# A minibinder against a CdiI immunity protein

The target was a CdiI immunity protein domain-containing protein from Alphaproteobacteria, possibly a single domain of it. All structures and binding effects here were predicted from modelled interfaces, not measured.

Target sequence: MDDLAFALTRFLSGEGTSLATANSLEVLLDAAYPEDETVQDVVVDLASYRPGGGEFLFDTPEMQRRLSRLQTYLKTKS

Starting design: GIIINVTQSPNFVIVRIFITDDDDDDDDEPPALIVVYRRERGSSGVTVIANRDNGNTAAVEFVDGILTITAEVFDPDDGKYVTVTIQIPQ

In silico complex, binder last:
């Protein structure tokens, strides 16, 4: 399992949802799909993520929903 | 105080600006400002995510290989806006 797939799976399972993991996903997604606008929009979503949420910020369940949709998108792409 | 977190990747820079009290480091507070710059989009690639109730703002310029972010962020302890300038070589 590559680093992107691992981090994504851990985030969706709830086992790795820290800001540090989100920042790693930002970099991994950008490196893997630098010209995919759908993926790049999720990178911006990750920038708006904080565990527990906040004003103008996604909480963990919302970010998990967005990353689940991204995972499905990536599977149809391959 | 002011804490600045920078995340860089081939296509983006994300800058998070936090305003903290002198007393301690309070991780409960969200960032006062988040700036996302997508390098290949120029000025149209700038997204500013701010606490809108405070009116925080940022301007972003890329000149001679240096990304300059000029932010005005509200410091609730002082009741004033603070100007923060961040320069990130590319």

The 90-residue binder began with its strands against the target's helices. Binder S9, N11 and F12 gathered around target D30, while binder R16 formed a salt bridge with target E26. Loops reached target R50, E55 and F56. Each step below modified the running best, and changes always refer to binder residues.

## The third strand and surrounding loops

Step 1 made R38Y and R52M, and predicted binding weakened relative to the starting design. R38 had formed a salt bridge with target E37 and rested against Q40, while R52 had no steady contact. The variant gave no reliable pose. Tyrosine cannot replace that charge pairing, although the methionine may also have mattered.

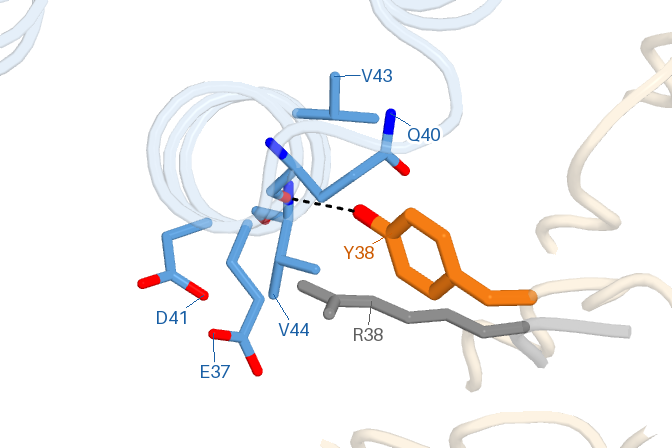
R38Y near target E37, Q40 and V44, with the old side chain gray, the new one orange and target residues blue. Only one of the repeated predictions is pictured each time, with dashes for its possible hydrogen bonds; the text counts only contacts that most of the models share.

In step 2, D27M with A50I was predicted to be about neutral for binding. Position 27 lost its backbone hydrogen bond to target R50, and the larger I50 only grazed target S48 and F56. Neither change was kept.

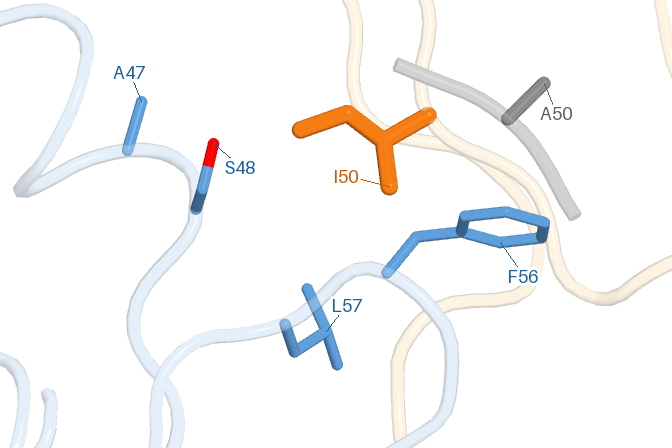
A50I near target A47, S48, F56 and L57.

## The first strand and its turn

The T7V and P30I variant of step 3 improved predicted binding and became the running best. T7 had brushed target N23, E26 and V27, whereas valine, with a methyl replacing the hydroxyl, packed against N23. I30 settled against target R50, which proline had hardly reached. Closer packing at either site may have outweighed the loss of binder D27's bond to R50.

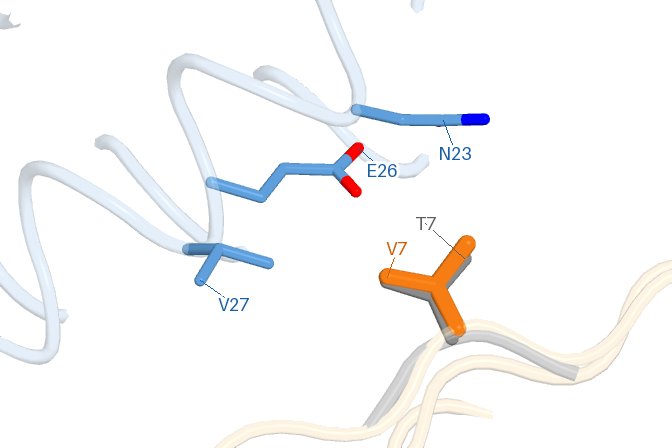
T7V beside target N23, E26 and V27.

Step 4 combined N11D and D53V, and the binding prediction fell sharply, with no dependable pose. N11 had hydrogen-bonded to target D30 through both backbone and side chain. Aspartate would put a negative charge beside that acid, plausibly costing more than was saved by removing binder D53's charge near target E55.

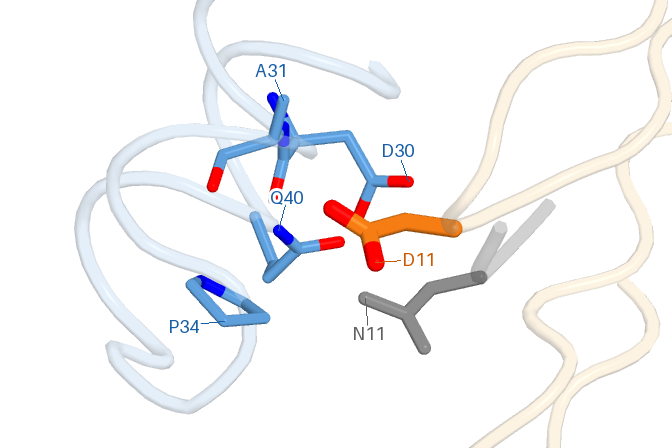
N11D laid onto the earlier pose, near target D30, A31, P34 and Q40.

F12K with I30E, in step 5, was predicted to hurt binding badly. F12 had lain across target E26, V27, D30 and V43, and I30 against target R50. Both hydrophobic side chains became charged, and the model found no convincing placement, so their effects could not be separated.

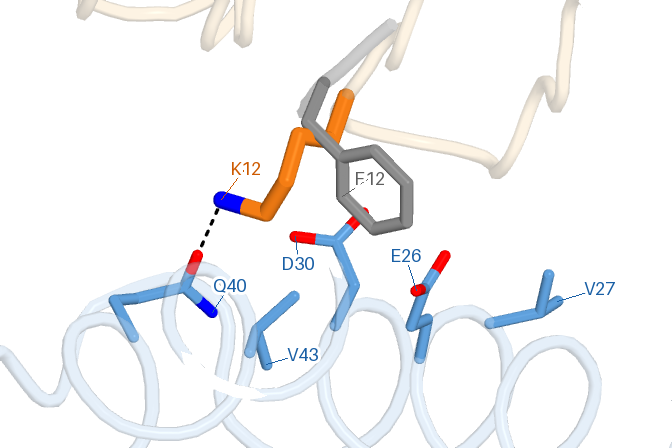
F12K among target E26, V27, D30, Q40 and V43.

## The fourth strand

Step 6 tested V46L alone, which improved predicted binding and was carried forward. Neither valine nor leucine touched the target steadily, so the effect was presumably indirect, perhaps through the binder's own packing. Binder P10 now rested on target D30 and A31, and N11 gained a hydrogen bond to the backbone of target P34. Meanwhile F12 left target E26, R16 lost its bond to target N23, and R38 lost its salt bridge to target E37.

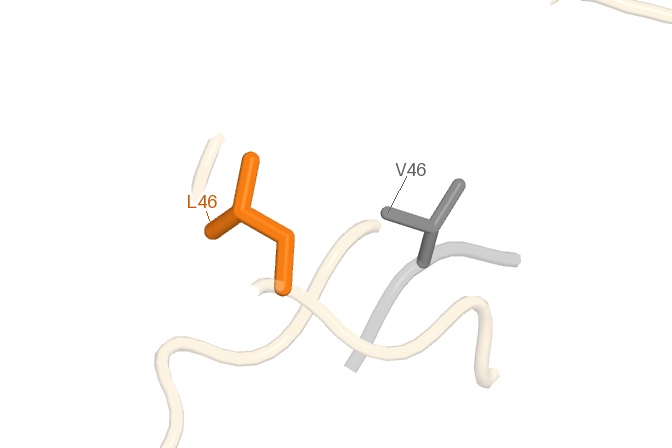
V46L with the old binder laid onto the new pose, and no target residue close enough to draw.

## The first two strands and the face around target D30

Step 7 paired N11H with R16E, and predicted binding weakened as the pose changed. Histidine still bonded to target D30, but lost P34 and moved toward E26 and V27. R16 had paired with target E26 and bonded to the backbone of L46 and A47, while glutamate merely skimmed E55 and F56. Repulsion from target E26 may have contributed.

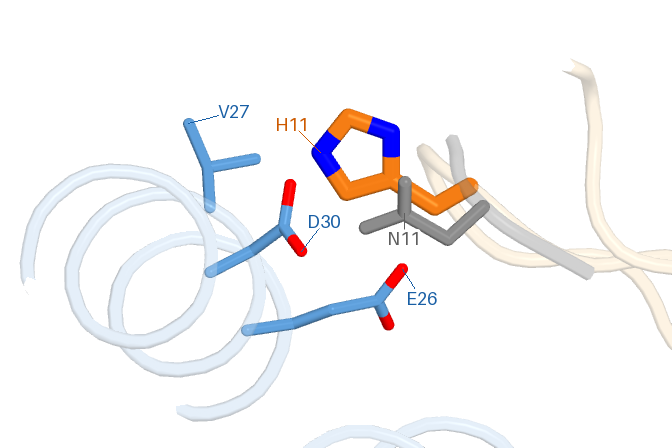
N11H near target E26, V27 and D30, with the old binder laid onto the new pose.

In step 8, V7A with Q8L was expected to hurt binding greatly. The binder shifted, taking position 7 from target N23 to glancing contact with A47, S48 and L57. Position 8, once at the edge of target V27, now made a backbone hydrogen bond to R50. Alanine may have been too small to preserve valine's packing, though it was not tested alone.

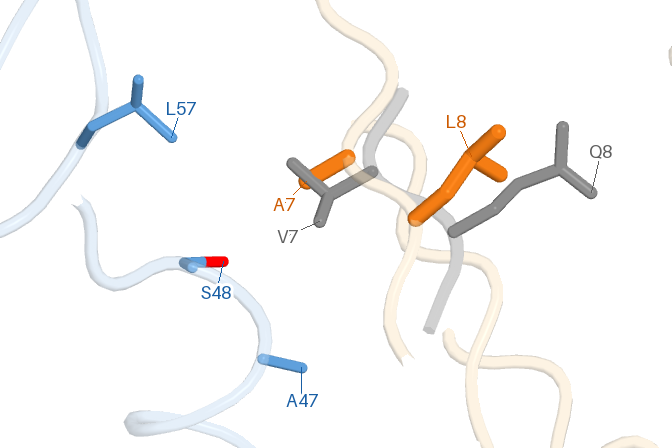
V7A and Q8L with target A47, S48 and L57, the old binder laid onto the new pose.

The P10H and F12L variant of step 9 reduced predicted binding. Histidine only grazed target D30, where proline had packed on D30 and A31. F12 had by then covered target D30, Q40, V43 and V44, but leucine kept just D30 and V43, and binder N11 lost target P34. New contacts elsewhere, including binder F18 against target L57, apparently did not compensate.

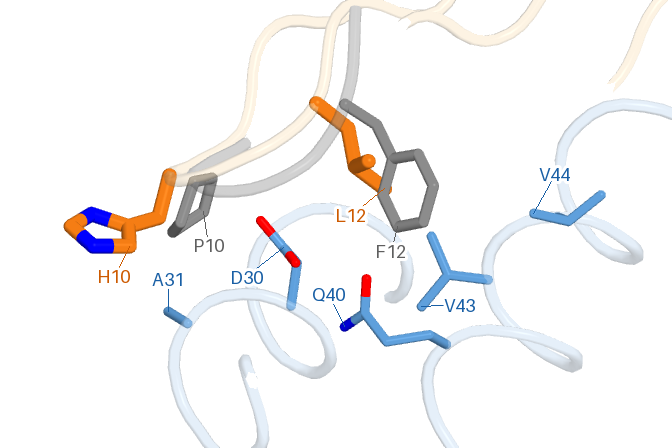
F12L and P10H near target D30, A31, Q40, V43 and V44.

Step 10 made F12S and I34A, and predicted binding was much weaker. Serine hydrogen-bonded to target D30 but gave up the packing on Q40, V43 and V44, and binder N11 again lost target P34. Position 34 had only light contact before and after, so the missing ring was the likelier cause.

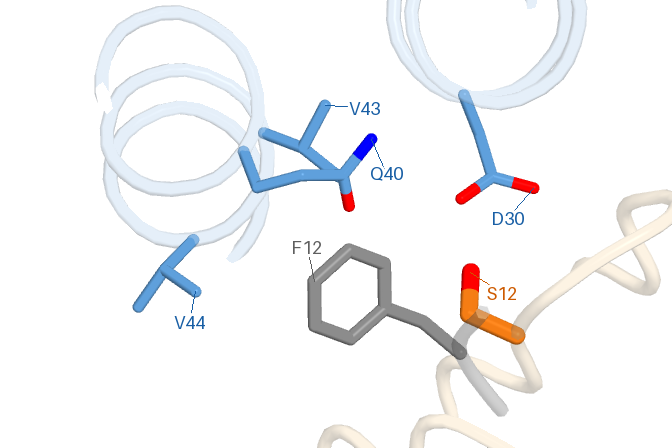
F12S facing target D30, Q40, V43 and V44.

F12Y with I34W, in step 11, was predicted to hurt binding. In an altered pose, tyrosine kept target V43 and V44 but traded D30 and Q40 for E26 and A47. Tryptophan lost isoleucine's light contact with target A47 and L57. Either the added hydroxyl or the bulkier indole could have displaced the binder.

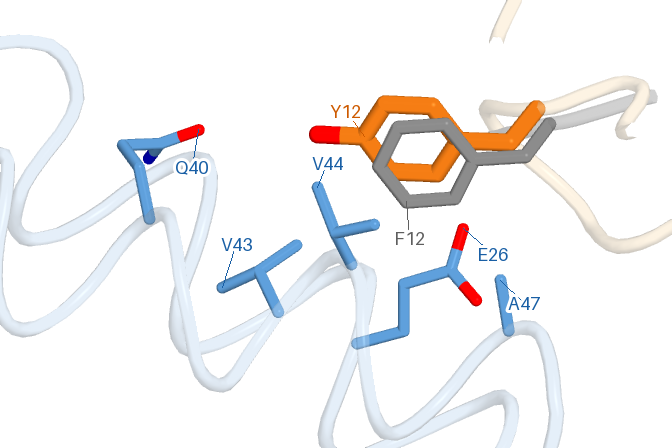
F12Y near target E26, Q40, V43, V44 and A47, with the old binder laid onto the new pose.

The F12L and I49E variant of step 12 greatly reduced predicted binding and gave no reliable pose. I49 had only brushed target V44. Since F12L had cost less in step 9, glutamate beside this hydrophobic patch may have added to the harm, although the accompanying changes differed.

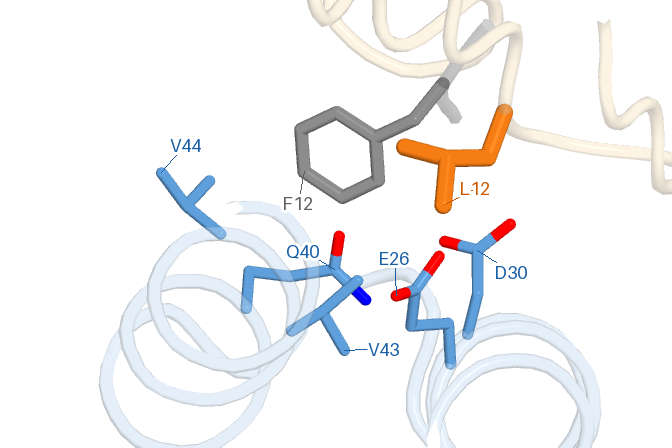
F12L near target E26, D30, Q40, V43 and V44.

Step 13 combined R16Q and R52I, leaving predicted binding essentially unchanged, and was not kept. The pose differed, and glutamine gave up arginine's bonds to target E26, L46 and A47 for slight contact with E55, F56 and L57. Position 52 lost its faint touch on target F56. The contacts did not explain the tolerance, but the salt bridge appeared replaceable.

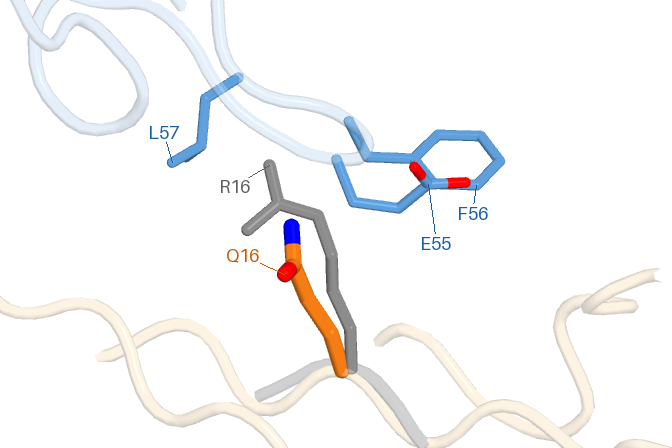
R16Q near target E55, F56 and L57, with the old binder laid onto the new pose.

In step 14, N11Y alone was predicted to hurt binding severely, and no credible pose emerged. The compact asparagine had linked target D30 with the backbone of P34. A large ring probably could not fit while keeping those hydrogen bonds.

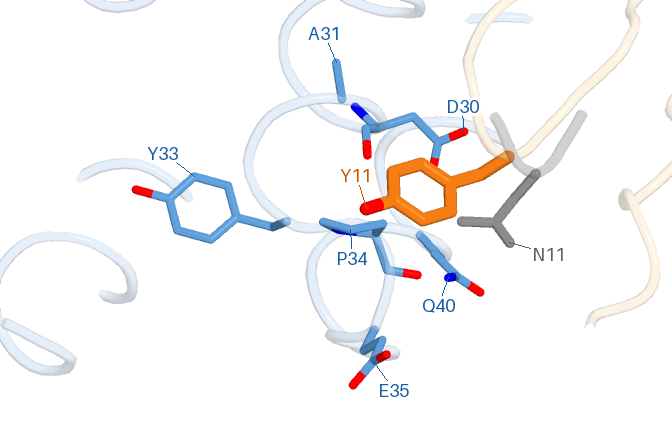
N11Y laid onto the earlier pose, near target D30, Y33, P34 and Q40.

Step 15's single change, F12Q, greatly reduced predicted binding. Glutamine packed only on target D30, releasing Q40, V43 and V44. Binder P10 also lost target D30 and N11 lost target P34, despite some gains elsewhere. This suggested that phenylalanine both covered the valines and positioned the neighbouring turn.

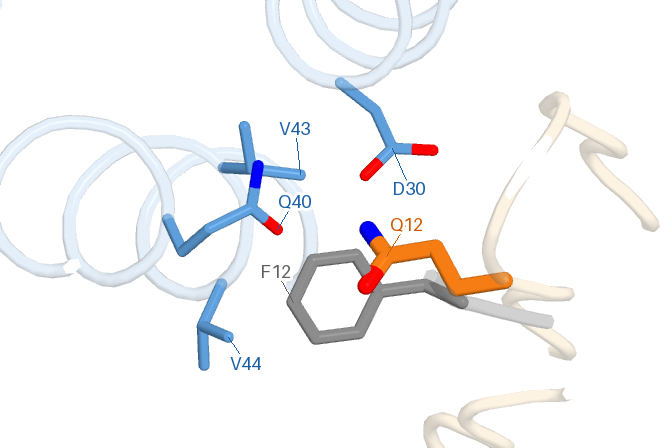
F12Q facing target D30, Q40, V43 and V44.

Step 16 made P10D and A50E, and predicted binding weakened. Aspartate replaced proline's packing on target D30 and A31 with a backbone hydrogen bond to D30, while E50 packed on target V44, which alanine had only grazed. Lost proline packing or added negative charge near an acidic target could explain the decline.

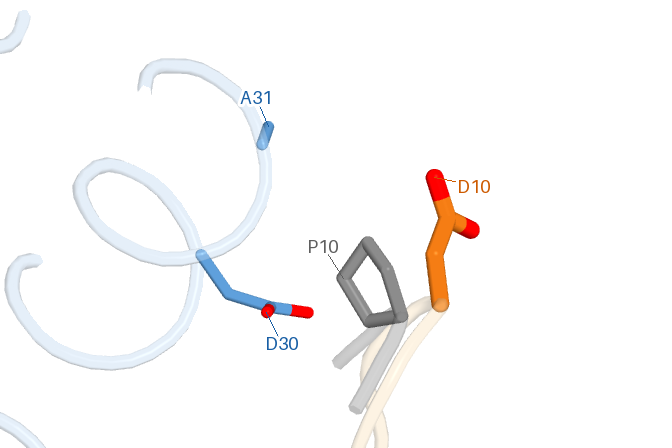
P10D beside target D30 and A31.

## The acidic loop and the loop after strand four

In step 17, D26L with N54K was predicted to help binding greatly, and both were kept. Neither original residue had a steady contact. L26 just reached target L19, and K54 still made none. However, binder D27 now packed on target S18 and bonded to the backbone of L19, and R16 regained target N23. The loop may have settled better with one acid removed, or a less negative binder may have suited the target, but neither change was isolated.

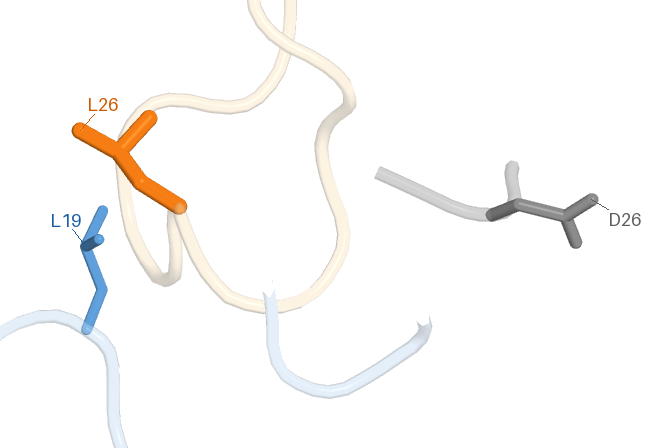
D26L near target L19, with the old binder laid onto the new pose.

## The final design

This variant was the best overall, carrying T7V, D26L, P30I, V46L and N54K. Its interface was confidently modelled, and its predicted binding was far better than at the start.

Final sequence: GIIINVVQSPNFVIVRIFITDDDDDLDDEIPALIVVYRRERGSSGLTVIANRDKGNTAAVEFVDGILTITAEVFDPDDGKYVTVTIQIPQ

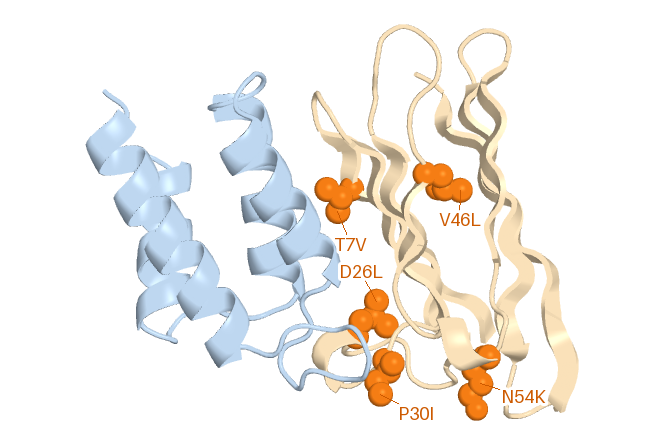
The final complex, with the target pale blue, the binder pale orange and side chains that differ from the start as orange spheres.

## What the target wants

The predictions favored a compact turn around target D30, with binder P10 packing on D30 and A31, N11 bonding to D30 and P34, and F12 covering Q40, V43 and V44. The clearest evidence was for a small, neutral hydrogen-bonding residue at 11 and phenylalanine at 12. Every variant replacing either fared worse, so bulk or negative charge at 11 and smaller or polar residues at 12 are best avoided.

Paired changes more tentatively favored hydrophobic side chains at binder 7, against target N23, at 30, against target R50, and at 26, near target L19. Binder R16 suited target E26, though one variant managed without it. Away from direct contact, the models favored leucine at 46 and accepted lysine at 54. Every variant that introduced an acidic residue was predicted to bind less well, always alongside a second change, which argues for caution with negative charge against this target.